Engineer: A tryptophan near the end of the chain marks this site on our target, an outer membrane protein beta-barrel domain-containing protein.

The target sequence is: MKRIVLVTLAVALMAGPAFGQGFGVRAGVSIDPDQFHFGGHYDVGAIATNLRLVPNIEIGLGNDITLICLNGDLLYDFPDTPWSVGGELGVNIAKYDFPAGYVGDDSDTNIGLSAVGDYRLTLNSGKTLLLEAKLGISDSPDFKFTVGWNF

The starting minibinder, 71 residues long, is: DEELRRLTEKMMKFLKRFAKDLAEMYFKNKKKMSPKELEKLFRKYLNKEEKEFLRHMKELAKYFAREMAKQ

A model of the two together, with the target as the first chain:
């Protein structure tokens, strides 16, 4: 598990420059569980007027829980502003670090639902920086704050 | 795995300070500034912090690249 997670993230982080526009990297913090998370995303672009599809992966690390989130986000872009709002469906895989001798299951998989708010700005470097909040509705972290950066 | 813990703790500390700074800028200025003026303030702050964010991300990427090379 840990090696597969490490390899997947390393590939995403190192491959980003090769894929060009639409790809980005992300990192943030969450509450319930309290974690640092990181990952990558791909902005597919508008699938309808002001509506974007953004698949993304987030891996959360905490004291006792590793959370792997495989997400699909659907975002509405408010015209002429940096704001977007939308929803996220994710496959959330939790891995638990239980004490030695524990014999029960050490993982859970759930389908998560979250509300998403984004703020995106093009910086002097010509790259886009993303500020994102996620509010867990079902089987997702209660709150995530994420910073993203597009190649 | 002490290096990964150190890297993630440093990044988490940076991100929490980053979030605190943005929140303080918003609430301090929301009644005094238009949305466009706030956007300029955030852009200035984000331009300043971009390099530090990327430095943390690069350190994490280098760690994973080394771990992958051990496979």
């Amino acid at each position: 598990m840990k090696r597969i997670v490490l390899v997947t993230l390393a590939v995403a982080l190192m491959a980003g420059p090769a894929f060009g526009q639409g790809f980005g990297v992300r990192a943030g913090v969450s509450i319930d569980p309290d974690q640092f998370h990181f990952g990558g995303h791909y902005d597919v672009g508008a699938i309808a007027t002001n509506l974007r599809l953004v698949p993304n992966i987030e891996i959360g690390l905490g004291n006792d829980i590793t959370l792997i989130c495989l997400n699909g986000d659907l975002l509405y872009d408010f015209p002429d502003t940096p704001w977007s709002v939308g929803g996220e469906l994710g496959v959330n895989i939790a891995k638990y670090d239980f004490p030695a001798g524990y014999v029960g299951d050490d993982s859970d998989t759930n389908i998560g639902l979250s509300a998403v708010g984004d703020y995106r700005l093009t910086l002097n470097s010509g790259k886009t920086l993303l500020l994102e909040a996620k509010l867990g509705i079902s089987d997702s972290p209660d709150f995530k704050f994420t910073v993203g950066w597009n190649f | 795995d002490e290096e990964l813990r150190r890297l993630t703790e440093k990044m988490m500390k940076f991100l929490k300070r980053f979030a605190k700074d943005l929140a303080e800028m918003y609430f301090k200025n929301k009644k005094k500034m238009s949305p466009k003026e706030l956007e300029k303030l955030f852009r200035k702050y984000l331009n300043k912090e971009e390099k530090e964010f990327l430095r943390h991300m690069k350190e994490l990427a280098k760690y994973f690249a080394r771990e992958m090379a051990k496979q």

How do they meet?

Analyst: Every structure and binding outcome here is computed, and none is measured. The tryptophan is the target's Trp149, on a largely nonpolar face of strands that includes Phe36, Tyr119, Leu131 and Val147. Two binder helices lie across that face, and the second also reaches the target's helix around Leu6 and Ala10. Each trial makes replacements in the best binder so far, the working design, and is compared with it.

Engineer: How does predicted binding shift, if at all, with Leu22 to Arg?

Analyst: It shifts sharply downward. Leu22, in the binder's first helix, rests against the target's Leu131, and with arginine no reliable bound arrangement emerges. A charge is probably costly to bury on that nonpolar patch.

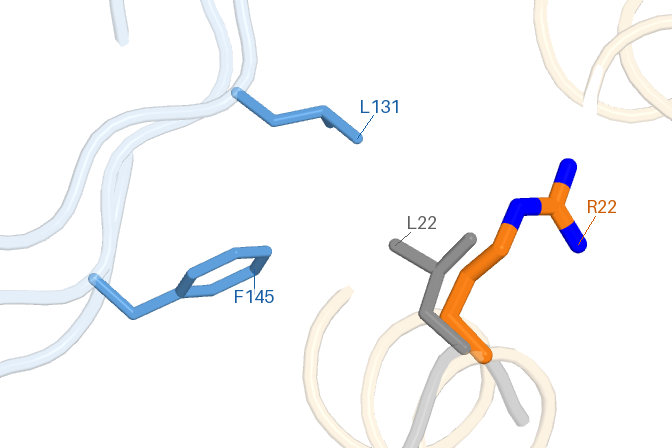
Leu22 to Arg, overlaid on the earlier pose, with the old side chain gray, the new one orange and target Leu131 and Phe145 blue. Throughout, dashed lines are the polar contacts of just the one model drawn; only those that persist from model to model count as bonds in the text.

Engineer: How do Phe42 to Val and Leu46 to Ile together alter recognition of the target?

Analyst: Predicted recognition worsens greatly. In the binder's second helix, Phe42 meets target Tyr119, and Leu46 nestles among target Leu123, Leu129 and Leu131. The variant cannot be placed with confidence. Both new residues branch near the backbone, which suits helices less well, but either could be responsible.

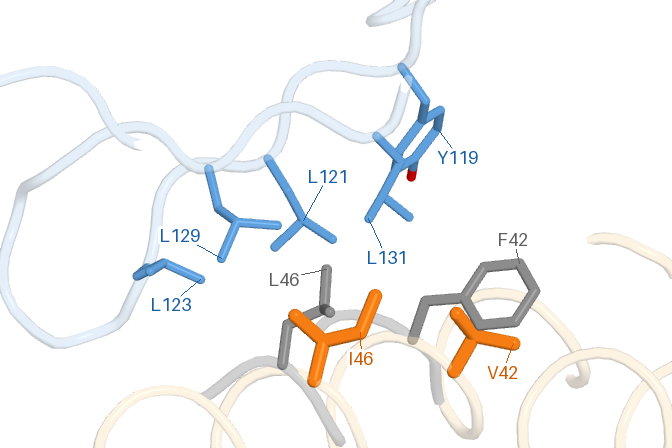
Phe42 to Val and Leu46 to Ile, beside target Tyr119, Leu123, Leu129 and Leu131.

Engineer: Does Leu60 to Phe make the binder less effective?

Analyst: Yes, far less effective in the prediction. Leu60, on the second helix, touches target Phe36 and Phe38. Phenylalanine keeps only Phe36, and binder Met12 loses target Val29. The ring may fit poorly enough to disturb the neighbouring helix.

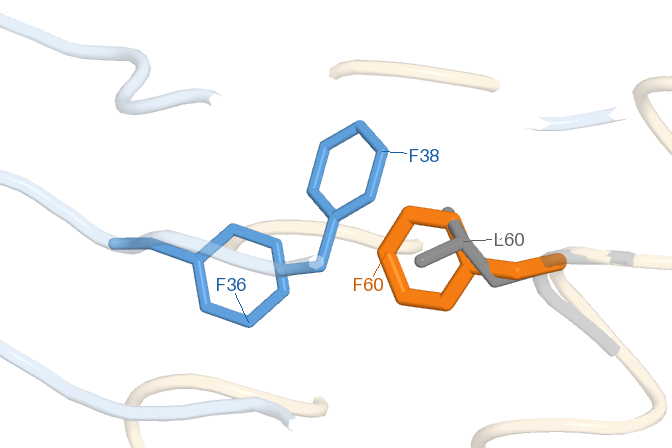
Leu60 to Phe, with target Phe36 and Phe38.

Engineer: Is the variant with Glu50 to Val and Phe53 to Ala a stronger binder?

Analyst: No, it is predicted to be much weaker. Midway along the second helix, Glu50 hydrogen-bonds to target Ser125 and Trp149, while Phe53 covers target Ala27, Val147 and Trp149. Valine cannot make those bonds and alanine lacks the ring. Either loss could explain why no convincing complex forms.

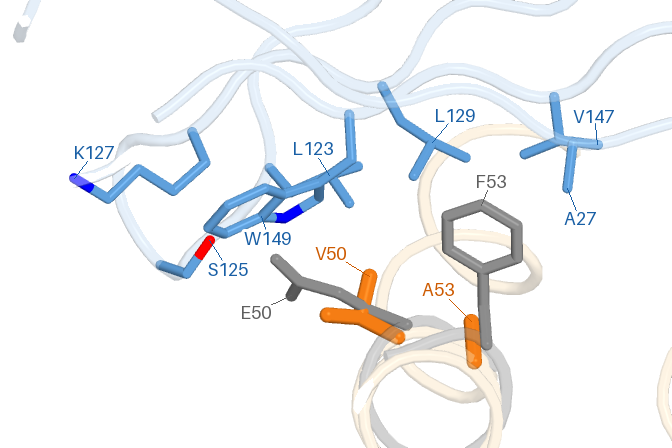
Glu50 to Val and Phe53 to Ala, overlaid on the earlier pose, near target Ser125, Val147 and Trp149.

Engineer: Quick check on Glu39 to Ile with Leu54 to Asn: gain, loss, or wash?

Analyst: A large predicted loss. On the second helix, Glu39 lies against target Pro82 and Leu121, and Leu54 against target Trp149. The variant's placement is uncertain. Polar asparagine may be a poor partner for the tryptophan, though its effect is not isolated.

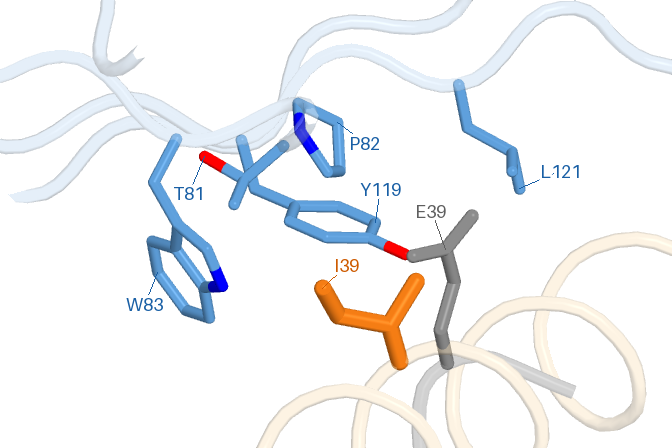
Glu39 to Ile, with target Pro82, Trp83 and Leu121.

Engineer: Can you tell me how binding shifts with Met57 to Leu?

Analyst: It is predicted to shift downward. Met57 reaches from the second helix to target Val25 and Ala27, which leucine only grazes. Methionine's longer, flexible chain seems better at reaching these small side chains.

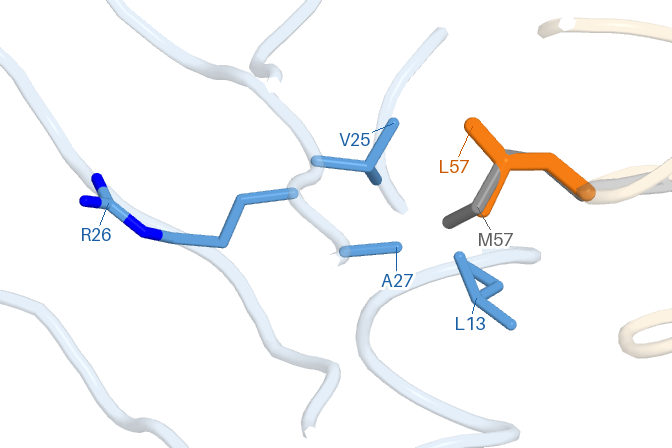
Met57 to Leu, near target Val25 and Ala27.

Engineer: What do Met11 to Ile and Leu54 to Trp do to recognition?

Analyst: Modelled recognition becomes far worse. Met11, on the first helix, contacts target Phe36, and binder Leu54 contacts target Trp149. Afterwards there is no dependable pose. Both replacements are hydrophobic, so shape or bulk is the likelier problem.

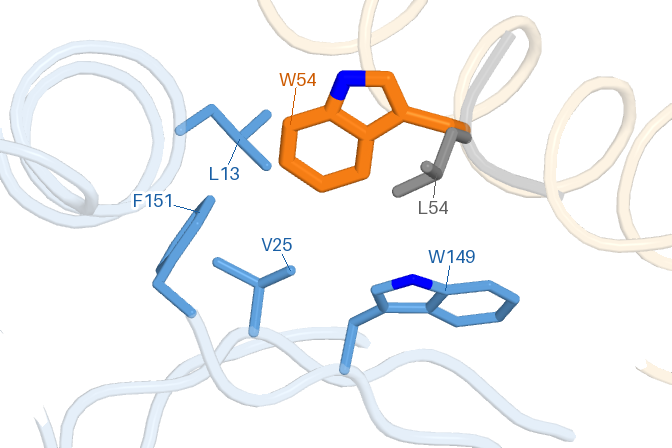
Leu54 to Trp, among target Leu13, Val25, Trp149 and Phe151.

Engineer: Do Leu22 to Tyr and Glu39 to Leu render the binder less effective?

Analyst: Yes, it is expected to be much less effective. The original residues touch target Leu131 and the Pro82 and Leu121 pair, respectively, while the variant finds no clear seat. Burying tyrosine's hydroxyl could hurt, as could removing glutamate's charge.

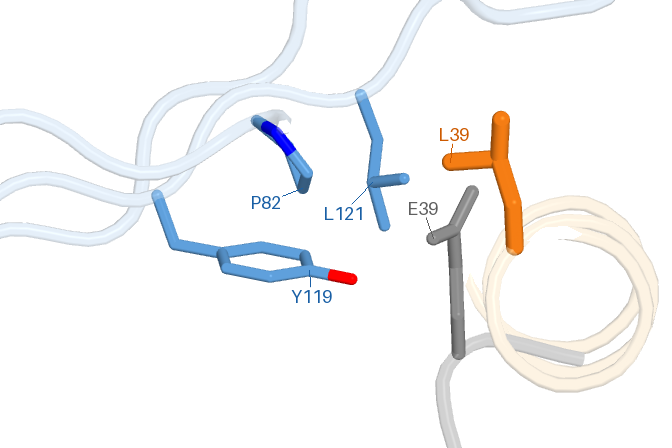
Glu39 to Leu, beside target Pro82, Tyr119 and Leu121.

Engineer: Do Leu22 to Phe and Ala61 to Gly give a stronger binder?

Analyst: Yes, stronger by prediction, and both enter the working design. Phe22 keeps target Leu131 and adds Tyr119, while Gly61, on the second helix, retains little of alanine's contact with target Leu13. Binder Lys16 also gains target Val29, and binder Leu46 gains target Leu121. A larger side chain with no charge or hydroxyl plausibly suits position 22, but neither replacement can be credited alone.

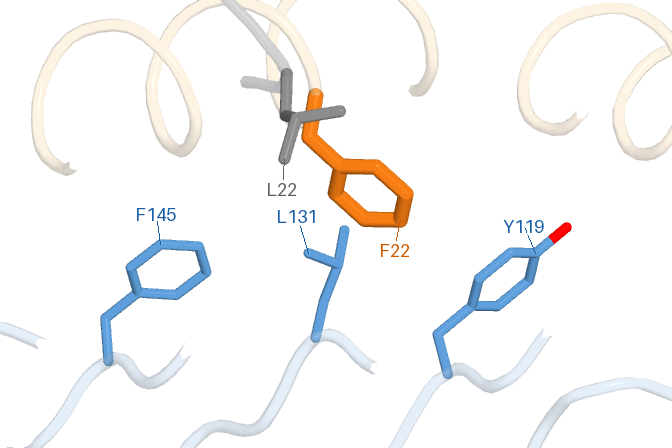
Leu22 to Phe, with target Tyr119, Leu131 and Phe145.

Engineer: Ala65 to Leu: gain, loss, or wash?

Analyst: A predicted wash, so alanine stays. Ala65, late in the second helix, has no lasting target contact, whereas leucine reaches target Met14. That peripheral contact apparently adds little.

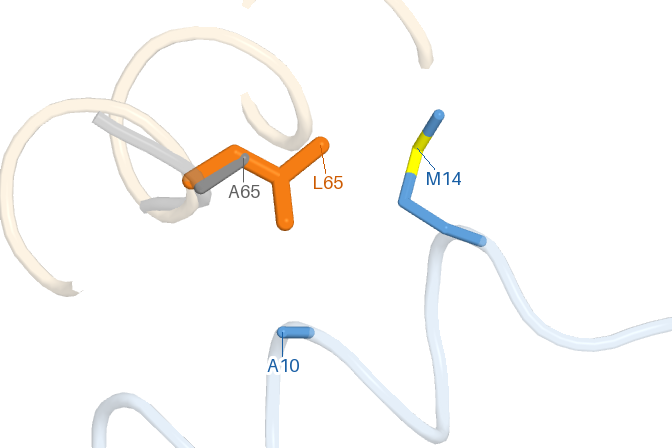
Ala65 to Leu, near target Ala10 and Met14.

Engineer: Does binding shift with Glu50 to Asn and Phe64 to Met?

Analyst: Computed binding shifts far downward. Binder Phe64 bridges target Leu6, Leu9 and Phe38, and the variant has no trustworthy pose. Methionine may fill that space less well, or asparagine may be too short for glutamate's hydrogen bonds to target Ser125 and Trp149.

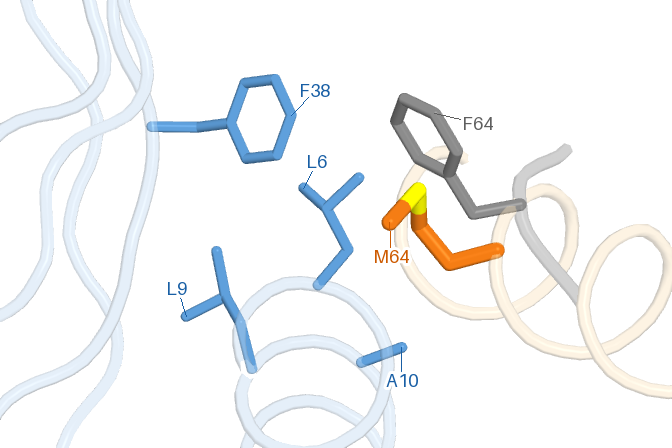
Phe64 to Met, among target Leu6, Leu9, Ala10 and Phe38.

Engineer: How is recognition altered by Glu2 to Lys with Asn47 to Glu?

Analyst: It worsens markedly in the prediction. Glu2, at the binder's start, has no stable target partner, but Asn47, on the second helix, hydrogen-bonds to the backbone of target Asn124. The new complex is uncertain. Losing asparagine's hydrogen-bond donor is a plausible cause, though the lysine may contribute.

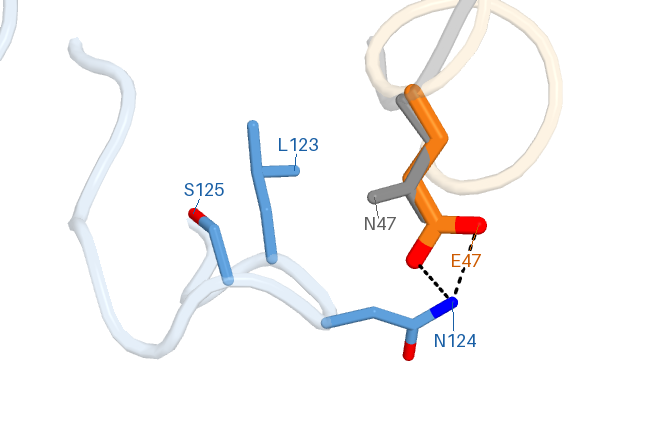
Asn47 to Glu, beside target Leu123, Asn124 and Ser125.

Engineer: Is the binder less effective with Leu54 to Tyr and Glu67 to Ile?

Analyst: Yes, far less effective as modelled. Tyr54 still touches target Trp149, but Ile67, near the second helix's end, gives up glutamate's contact with target Leu6. Binder Leu15 also loses target Val29. The bulkier tyrosine might displace the binder, but the two effects cannot be separated.

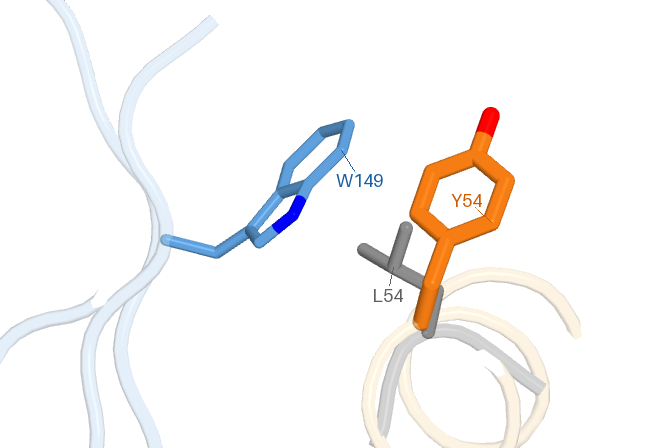
Leu54 to Tyr, with target Trp149.

Engineer: Is the Met57 to Phe variant a stronger binder?

Analyst: No, its predicted binding is far weaker. The ring keeps target Val25 and Ala27 and adds Leu13 and Arg26, and binder Phe53 gains target Leu129. However, binder Leu15 loses target Val29 and Phe36, and binder Lys16 also loses Val29. Where leucine seemed too short, phenylalanine may be bulky enough to lever the first helix away.

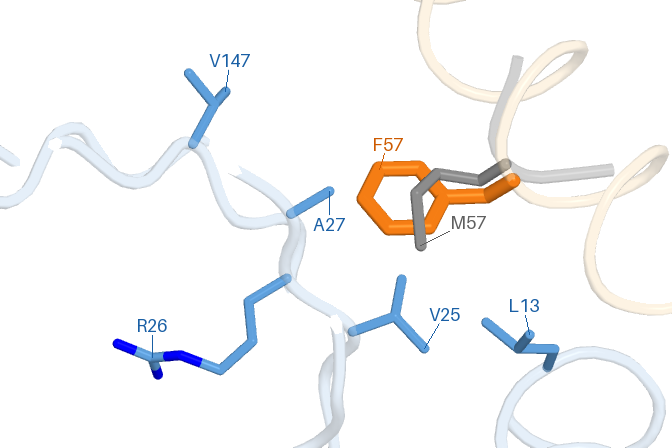
Met57 to Phe, among target Leu13, Val25, Arg26 and Ala27.

Engineer: Quick check on Phe53 to Leu plus Gln71 to Glu: gain, loss, or wash?

Analyst: A heavy computed loss. Leu53 keeps target Val147 but lets go of Trp149. Binder Leu15 and Leu60 lose target Val29 and Phe38, respectively. At the binder's tip, where glutamine only brushes target Arg3 and Leu6, Glu71 forms a salt bridge with Arg3, and binder Ala65 gains target Met14. These gains at the edge apparently cannot offset poorer central packing.

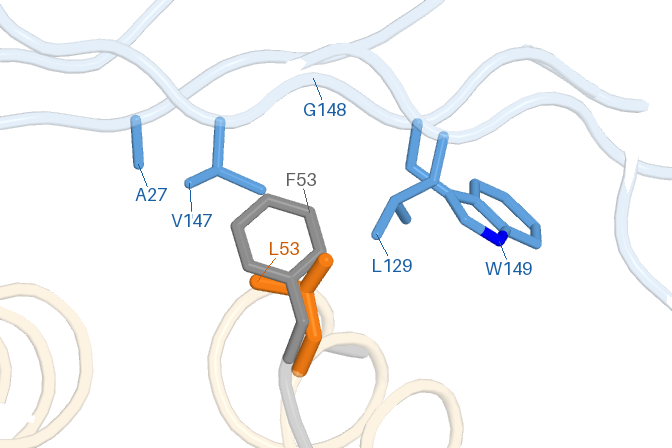
Phe53 to Leu, near target Val147 and Trp149.

Engineer: How does binding shift, if at all, with Glu50 to Pro and Ala65 to Met?

Analyst: Steeply downward, the prediction says. Binder Ala65 has no steady contact to lose, while Glu50 holds target Ser125 and Trp149. No credible pose remains. Proline is the likelier cause, since it removes those hydrogen bonds and tends to break helices.

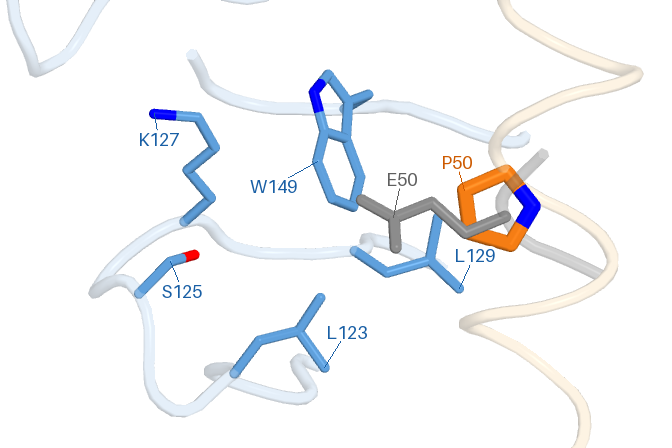
Glu50 to Pro, with target Leu123, Ser125 and Trp149.

Engineer: How do Arg43 to Ile and Leu54 to Met change recognition?

Analyst: Expected recognition is much poorer. Arg43, on the second helix, lies along target Leu121 and hydrogen-bonds to the backbone of target Thr122. The variant's position is unresolved. Isoleucine's side chain cannot form that bond, and methionine may also sit differently from leucine against target Trp149.

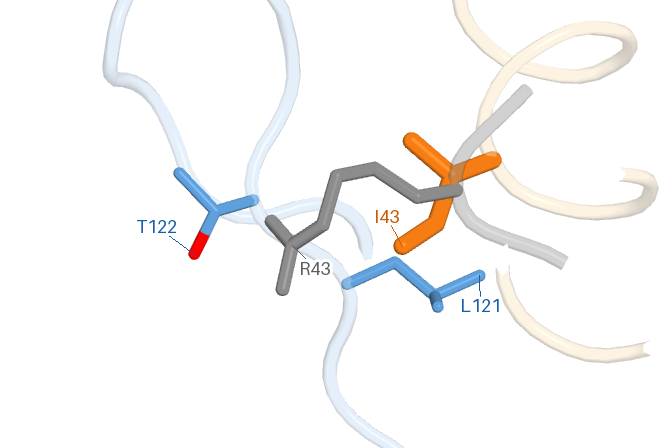
Arg43 to Ile, beside target Leu121 and Thr122.

Engineer: Do Thr8 to Ile and Leu15 to Asn leave the binder less effective?

Analyst: Yes, it is predicted to be far less effective. On the first helix, Ile8 keeps target Phe36 and adds Leu61. But binder Leu15 spans target Ala27, Gly28, Val29, Phe36 and Val147, and asparagine retains only Gly28. A polar amide probably serves this greasy patch badly.

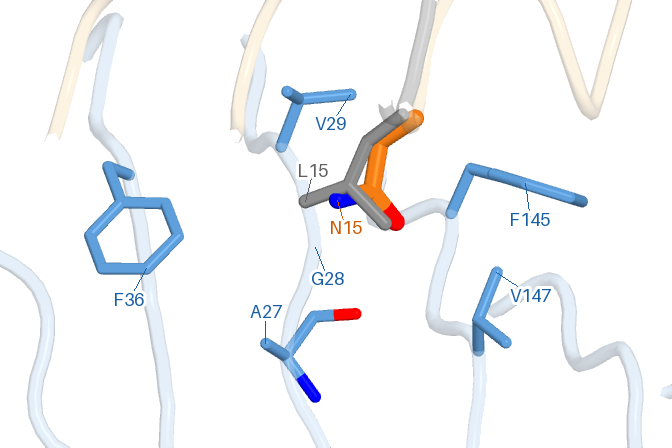
Leu15 to Asn, among target Ala27, Gly28, Val29, Phe36 and Val147.

Engineer: Is the Phe18 to Met variant a stronger binder?

Analyst: Yes, it is predicted to be stronger, and it becomes the working design. Phe18, on the first helix, touches target Leu131 and Val147. Methionine keeps Val147 and trades Leu131 for Phe145, while binder Leu46 loses target Leu121. A flexible chain may fit better beside binder Phe22, but the contacts alone do not explain the gain.

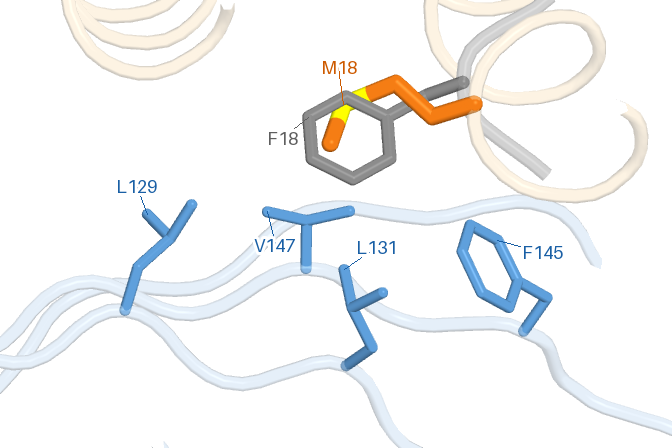
Phe18 to Met, with target Leu131, Phe145 and Val147.

Engineer: Which design is best overall?

Analyst: The one carrying Phe18 to Met, Leu22 to Phe and Ala61 to Gly. It is predicted to bind far better than the start, with a confidently modelled interface in which binder Phe22 and Tyr26 also touch target Trp83.

Its sequence is: DEELRRLTEKMMKFLKRMAKDFAEMYFKNKKKMSPKELEKLFRKYLNKEEKEFLRHMKELGKYFAREMAKQ

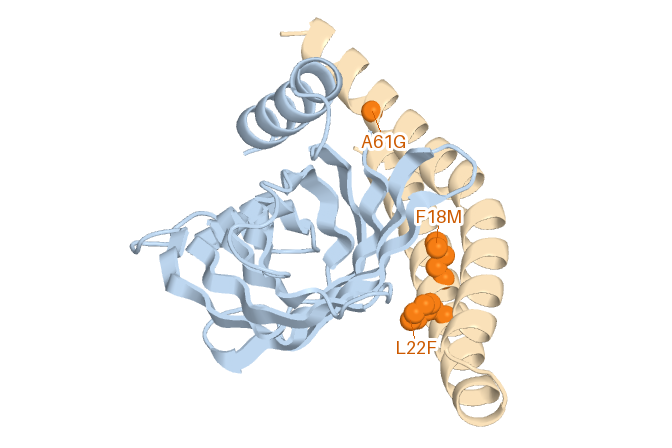
The whole final complex, with the target pale blue, the binder pale orange and the side chains that differ from the start as orange spheres.

Engineer: So what does this target want from a binder?

Analyst: The predictions favor closely fitted nonpolar side chains. On the binder's first helix, that means leucine at 15 over target Val29 and Phe36, flexible methionine at 18, and phenylalanine at 22 against target Tyr119 and Leu131. On the second, single replacements support methionine at 57 and leucine at 60.

Paired replacements suggest, less firmly, keeping the binder's aromatic rings at 42, 53 and 64 and its leucines at 46 and 54. They also favor its polar anchors: Arg43 and Asn47 bonding to the target backbone, and Glu50 to target Ser125 and Trp149.

The predictions argue against arginine at 22, rings at 57 or 60, and probably a polar residue at 15 or proline within the second helix. They also disfavor adding contacts at the cost of existing packing on the target's strands, especially around Val29, Phe36 and Trp149.